# Designing a minibinder against arsenate reductase ArsC

The target is arsenate reductase ArsC from an uncultured Shewanella species.

Target sequence: MNILVVCTGNACRSQMLHGFLKQYLGFNVYSAGIETHGVNPIAIRVMKEVNIDIADHQSNLIDDYQDMRFDYLISVCDRANEMCPTFSHNLKRIHHSFEDPSLFLGVESQVIDEFRRVRDQISEFAEQLSISLPISL

Starting binder: SRYAEIVKLVRNVIRMYEREMRKPEPDLAWAEAIAKKAMQIIEESGSKSKTMRKLRKKVKKYMKELKKLQ

Structure prediction before any mutation:
Amino acid sequence: MNILVVCTGNACRSQMLHGFLKQYLGFNVYSAGIETHGVNPIAIRVMKEVNIDIADHQSNLIDDYQDMRFDYLISVCDRANEMCPTFSHNLKRIHHSFEDPSLFLGVESQVIDEFRRVRDQISEFAEQLSISLPISL
Amino acid sequence: SRYAEIVKLVRNVIRMYEREMRKPEPDLAWAEAIAKKAMQIIEESGSKSKTMRKLRKKVKKYMKELKKLQ
């Protein structure tokens, strides 16, 4: 099953959901953004805390995936949900907005804790998807 | 191994069921979806191992207990 996860910059939320989903058998996971901001270093750090390595992920444009066929499109911010271009094939869309931890203002330890909070919300959502979406062994 | 990954997946799904059922007000429809997913994975694995048979019995027991609450 081919899954595209989309966010505005493909740096934080979509990368973390990509990281959690790639662990499930039967999921072929891709992520992209309207823009490319590179993978956020704090996102890499907090995902490593839960033994998921996203350091080698790339920040990709949604337009670069238009020739691929996806079964599901998952938008994780409102702007990506509204601005995502139309694909040439039918796919099922899921929208679940998360707060953008990169916009949080605070000292470093508070910023890291905000990333952990959003990471844990995304982890719970990924578990829900692993139950509700079809899998093939 | 692929077998070990499947066993780990089944155990994780069972833990999700147990976590839901420990809540003061469990979502019984959601718990049913979790238990059915565990059974689906066990059946699709095609494994006849002792470990998988034990996991299957545990899920069947949970499904029976859940039915009594509905």
């Amino acid at each position: 099953m081919n899954i595209l996860v989309v966010c505005t910059g493909n740096a934080c939320r979509s990368q973390m959901l990509h990281g959690f989903l790639k662990q499930y058998l039967g999921f072929n996971v891709y992520s992209a953004g309207i823009e490319t901001h590179g993978v956020n270093p704090i996102a890499i750090r907090v995902m490593k805390e839960v033994n998921i390595d996203i350091a080698d992920h790339q920040s990709n444009l949604i337009d670069d995936y238009q020739d691929m066929r996806f079964d599901y499109l998952i938008s994780v911010c409102d702007r990506a949900n509204e601005m995502c271009p139309t694909f040439s094939h039918n796919l099922k869309r899921i929208h679940h907005s998360f707060e953008d931890p990169s916009l949080f203002l605070g000292v470093e330890s508070q910023v890291i804790d905000e990333f952990r909070r959003v990471r844990d919300q995304i982890s719970e959502f990924a578990e829900q998807l692993s139950i509700s979406l079809p899998i093939s062994l | 191994s692929r077998y070990a990954e499947i066993v780990k997946l089944v155990r994780n799904v069972i833990r999700m069921y147990e976590r839901e059922m420990r809540k003061p007000e469990p979502d019984l429809a959601w718990a049913e979806a979790i238990a059915k997913k565990a059974m689906q994975i066990i059946e699709e694995s095609g494994s006849k191992s002792k470990t998988m048979r034990k996991l299957r019995k545990k899920v069947k027991k949970y499904m029976k207990e859940l039915k009594k609450l509905q």

All structures and outcomes here are computed rather than measured, so real binding may differ.

## Helix 2 and the target's C-terminal end

With A33->E + K37->M in place, the binder is predicted to fall far short of its parent, the starting design. In the parent, K37 lies against target I131 and hydrogen bonds to the backbone of target L133, while A33 grazes that same isoleucine. The mutant cannot be placed reliably on the target. Methionine's side chain cannot donate a hydrogen bond, and glutamate brings charge near a hydrophobic residue, so either could be responsible.

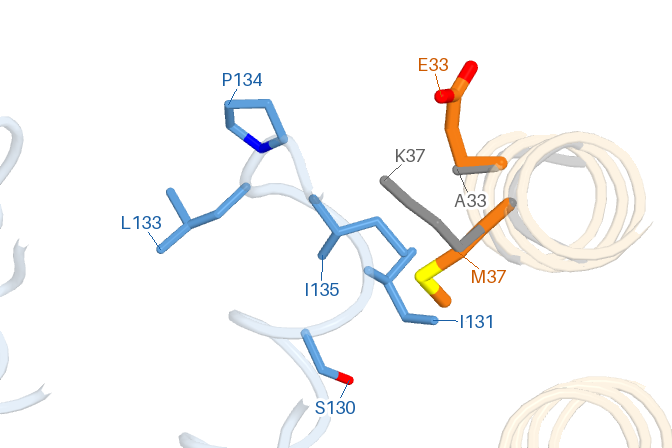
K37->M + A33->E overlaid on the parent's pose near target I131 and L133, with old side chains gray, new ones orange and target residues blue. Here and below, any dashes link polar atoms that lie close in one sampled model; the text follows the consensus of the predictions, so the two can differ.

The R19->D + A33->W mutant is expected to bind more weakly than the parent. Binder R19 forms a salt bridge with target E127, which aspartate would tend to repel, and tryptophan adds considerable bulk beside target I131. Both explanations are inferences, since the mutant's position is uncertain.

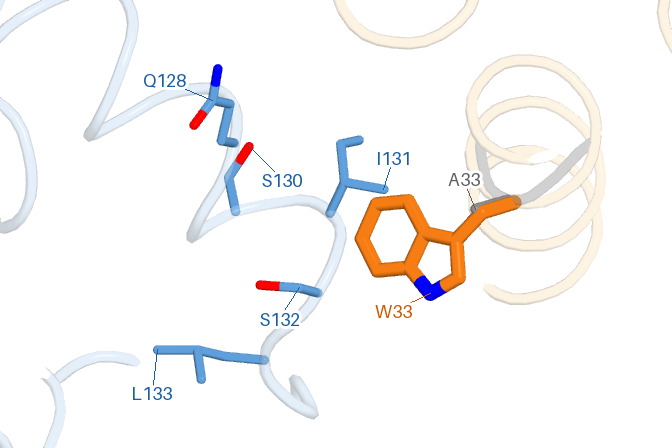
A33->W overlaid on the parent's pose, near target Q128, I131 and S132.

The model estimates that A33->M + E44->L boosts binding, and this mutant becomes the parent. Binder M33 only brushes target I131, as alanine did. L44 keeps the glutamate's contact with target L137, but now pairs two hydrophobic side chains. That is a plausible source of the gain, though the mutations are not tested separately.

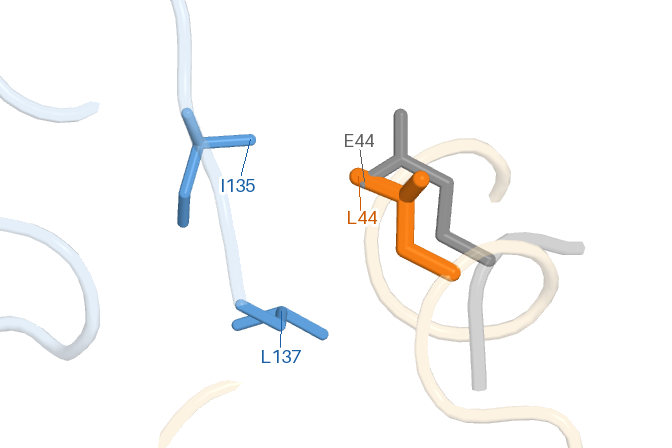
E44->L beside target I135 and L137.

## Around target Y24 and I131

Within the binder, M16->L increases predicted affinity and is carried forward. Leucine keeps methionine's contacts with target E127 and I131 and also reaches target Y24. Elsewhere, binder N12 gains a hydrogen bond to the backbone of target Q23, while binder I6 leaves target L25. In this parent, the branched side chain may seat helix 1 better against the tyrosine.

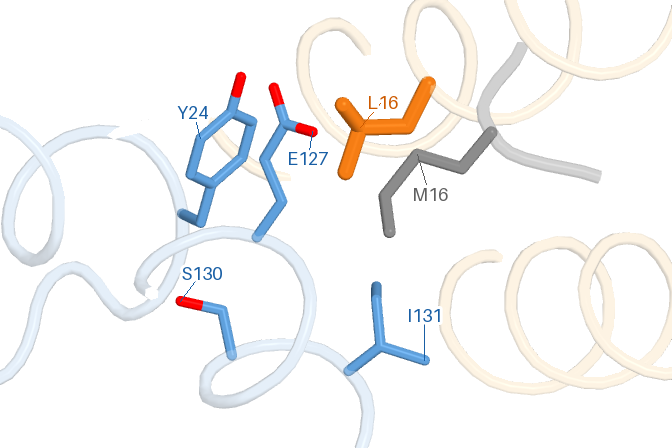
M16->L among target Y24, E127 and I131.

When L16->M + I41->V is applied, modelled binding weakens. Binder positions 16 and 9 both lose target Y24, and the N12 hydrogen bond disappears. On helix 2, I41 rests against target I135, whereas the shorter valine only skims target I135 and L137. Both helices appear to loosen.

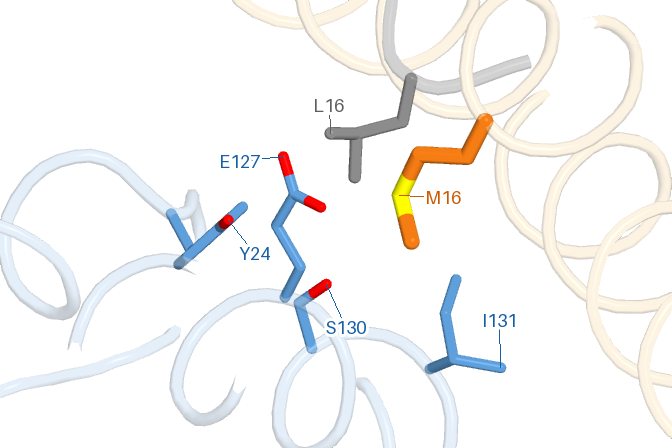
L16->M near target Y24, E127 and I131.

With L9->I + I34->G in place, the binder is predicted to underperform the parent by a wide margin. Binder L9 spans target Y24, L25 and G26, but isoleucine retains only L25. Glycine gives up most of I34's contact with target I131 and may destabilize helix 2. Binder K37 gains a hydrogen bond to the backbone of target S130, but N12 loses its own, and L16 parts from target Y24.

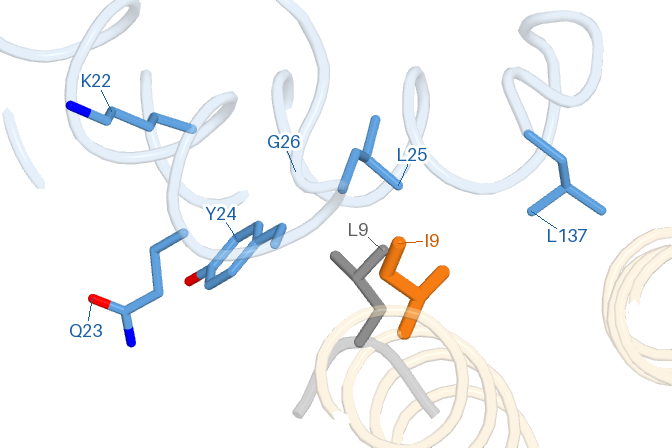
L9->I beside target Y24, L25 and G26.

The L16->M + W30->R mutant is expected to bind much more weakly than the parent, and it has no dependable placement. In the parent, L16 touches target Y24, E127 and I131, while W30 covers target Q128 and I131. A flexible, charged arginine is probably a poor substitute for that aromatic surface, although its effect is not isolated.

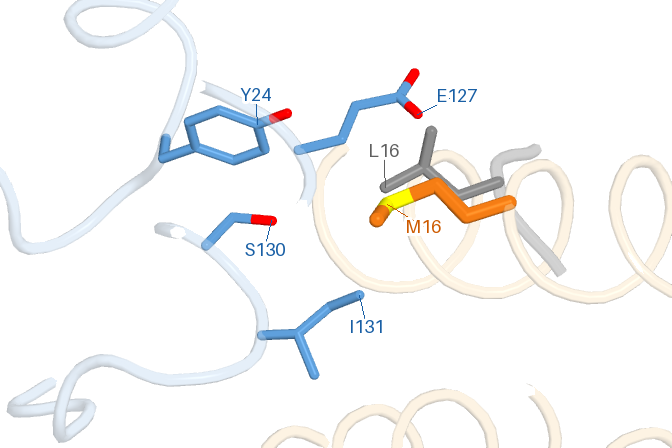
L16->M with target Y24, E127, S130 and I131.

The model estimates that L9->K + I34->V + K37->Y sharply diminishes binding. The new contacts cannot be read with confidence, but the old ones suggest why. Lysine puts charge where leucine met target Y24 and L25, valine offers target I131 less surface, and tyrosine replaces the amine that bonded to the backbone of target L133.

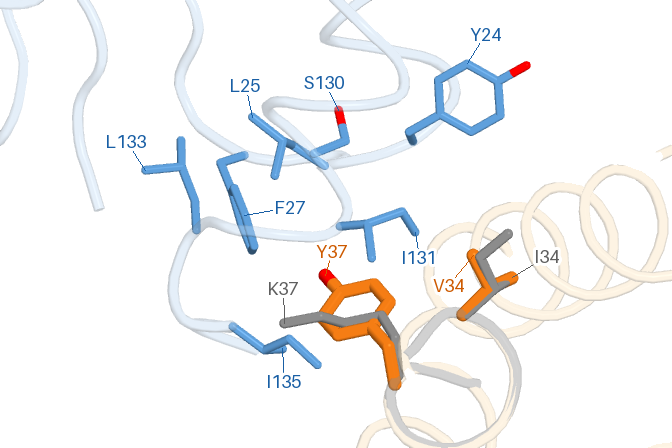
K37->Y + I34->V overlaid on the parent's pose, near target I131, L133 and I135.

Within the binder, M33->K + I41->V decreases predicted affinity. Position 33 stays at the fringe of target I131 with either residue. Valine again trades firm contact with target I135 for glancing contact with I135 and L137. The N12 hydrogen bond and L16's contact with target Y24 also vanish, suggesting that changes on helix 2 can shift helix 1.

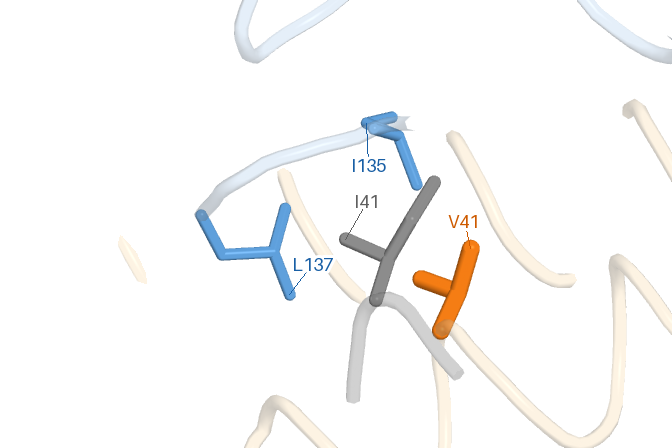
I41->V beside target I135 and L137.

When L16->V + W30->N is applied, binding is expected to weaken greatly. No reliable arrangement of the complex emerges. Both of the parent's residues touch target I131 and both replacements are smaller, with asparagine also polar, so the mutant probably offers too little hydrophobic surface there.

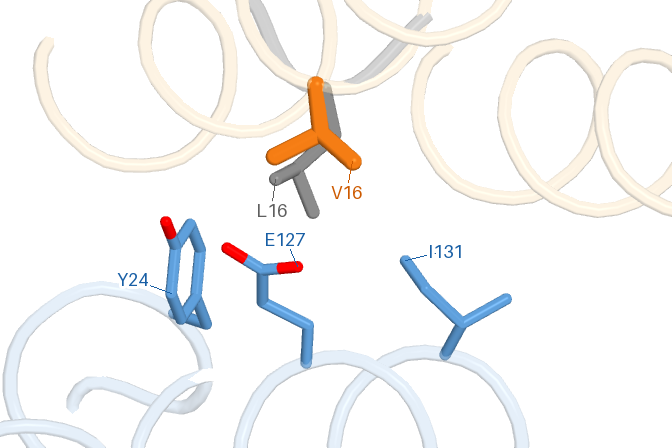
L16->V overlaid on the parent's pose, near target Y24, E127 and I131.

With L16->M + W30->F + A35->L in place, the binder is predicted to outbind the parent, and all three mutations are kept. F30 preserves tryptophan's contacts with target Q128 and I131 and adds E127. This time M16 retains all of leucine's partners, including target Y24. Binder R19 gains a hydrogen bond to that tyrosine, and M33 settles against target I131. Position 35 has no consistent target contact before or after.

The smaller aromatic ring may permit a closer fit, but no single mutation can take the credit. Notice that methionine's reach from position 16 depends on the rest of the binder.

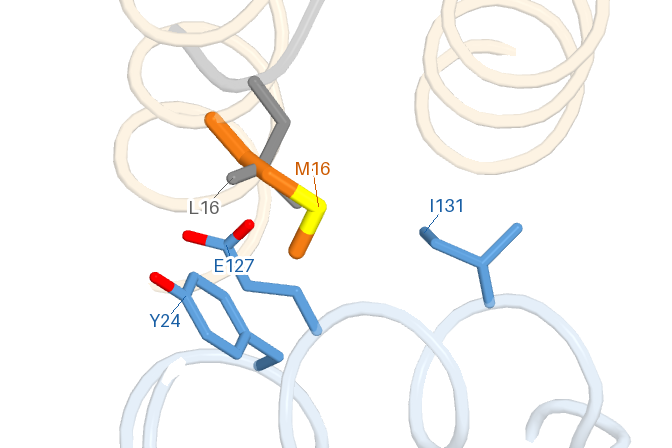
L16->M among target Y24, E127 and I131.

## The rim of the interface

The Q40->S + T51->V mutant is expected to bind more strongly than the parent, and replaces it. Serine keeps only a trace of glutamine's contact with target I135, and neither residue at position 51, on helix 3, steadily touches the target. Binder K37 gains a hydrogen bond to the backbone of target S130. That may help, but the mutated residues' own contacts do not explain the gain.

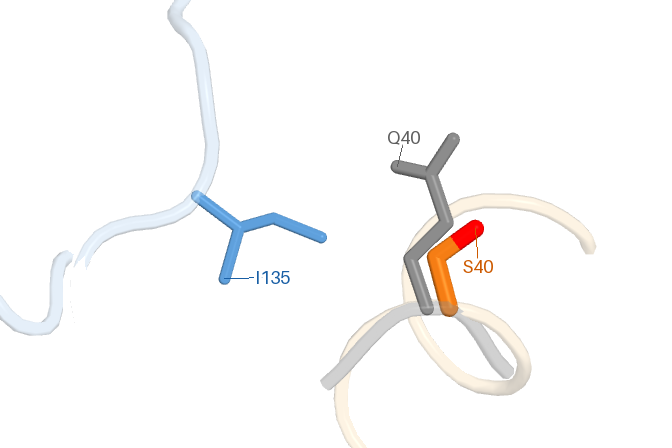
Q40->S beside target I135.

## The binder face opposite target I131

The model estimates that V13->I greatly diminishes binding. Valine lightly touches target Y24, whereas isoleucine presses against target I131. Binder L9 loses target Y24, and N12 loses both its packing and its hydrogen bond with target Q23. In this parent, one extra methyl group seems enough to displace helix 1.

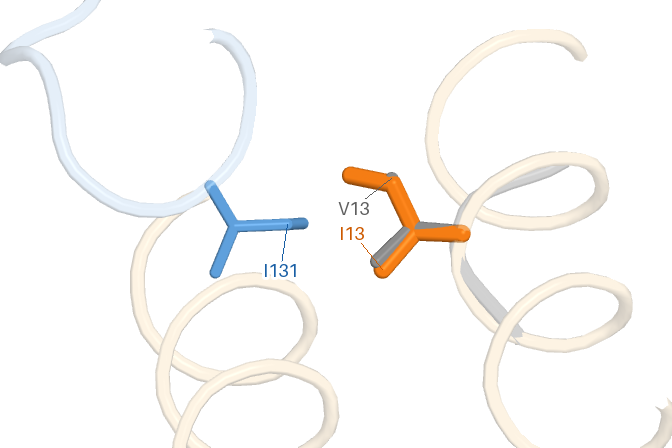
V13->I beside target I131, with the parent overlaid on the mutant's pose.

Within the binder, V13->I + M33->A increases predicted affinity, and the pair is carried forward. I13 keeps valine's light touch on target Y24 and just reaches target I131, while position 33 goes from solid to marginal contact with I131.

This mutant differs from the previous one only at position 33, so alanine there is what makes I13 acceptable. A reasonable inference is that I13 and M33 together crowd target I131, and shrinking one makes room for the other.

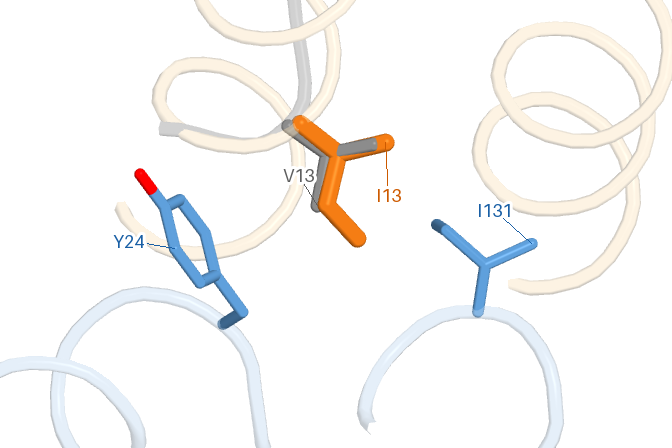
V13->I near target Y24 and I131.

## The target's loops

When L9->W + K37->R is applied, modelled binding weakens markedly. Arginine reproduces lysine's hydrogen bonds to the backbone of target S130, I131 and L133, along with its packing against I131 and I135. Tryptophan keeps target L25 but leaves Y24 for I135 and L137. Binder N12 and M16 also lose target Y24, and the N12 hydrogen bond breaks. The contacts point toward the bulky tryptophan, without clearing arginine.

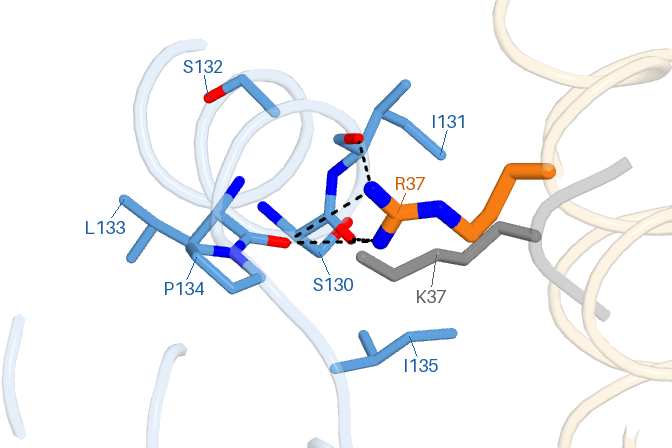
K37->R beside target S130, I131, L133 and I135.

With L9->N + I34->V + I41->L in place, the binder is predicted to trail far behind the parent. N9 touches target L25 and hydrogen bonds to its backbone, but lacks leucine's contact with target Y24. V34 still meets target I131, while L41 keeps target I135 and loses L137. Binder N12 loses its links to target Q23 and Y24, and R19 its hydrogen bond to Y24. The new polar contact apparently cannot offset these losses.

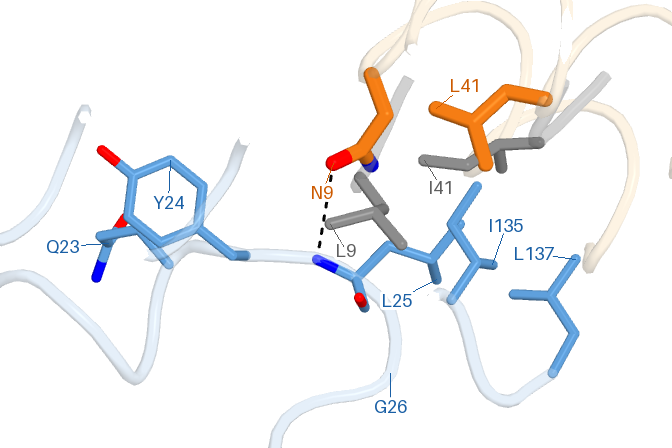
L9->N + I41->L near target Y24, L25, I135 and L137.

## The whole interface

The best design is the parent established by V13->I + M33->A. It is predicted to bind far better than the start, with a confidently modelled interface. Its net mutations are V13->I + W30->F + A35->L + Q40->S + E44->L + T51->V, since positions 16 and 33 have returned to their original residues.

Final binder: SRYAEIVKLVRNIIRMYEREMRKPEPDLAFAEAILKKAMSIIELSGSKSKVMRKLRKKVKKYMKELKKLQ

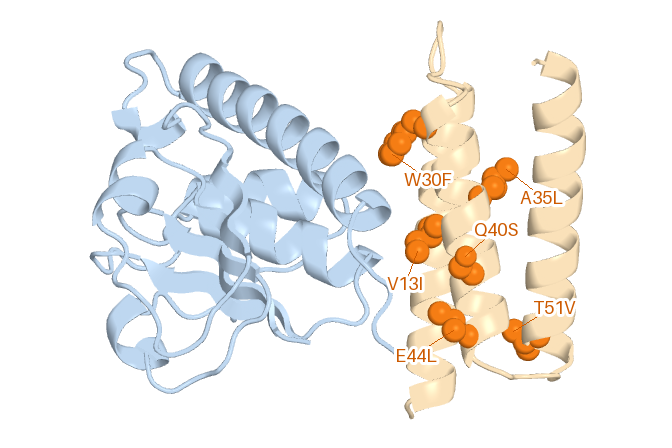
The final complex, with the target pale blue, the binder pale orange and side chains that differ from the start as orange spheres.

The predictions favor a binder that surrounds target I131 with hydrophobic side chains while staying close to target Y24. On helix 1, they favor leucine at 9 against target Y24 and L25, asparagine at 12 for the backbone of target Q23, methionine or leucine at 16 according to context, and arginine at 19 for target E127 and Y24. On helix 2, they favor an aromatic ring at 30 and isoleucine at 34 against target I131, lysine at 37 to bond to the nearby target backbone, and isoleucine at 41 with leucine at 44 along the target's hydrophobic tail.

The poorer mutants, most of which combine mutations, argue against replacing binder L9, reversing the charge at 19, putting polar residues at 30, shortening 34 or 41, or pairing I13 with M33. Loss of contact with target Y24, together with loss of the binder's N12 hydrogen bond, is a recurring sign of weaker predicted binding.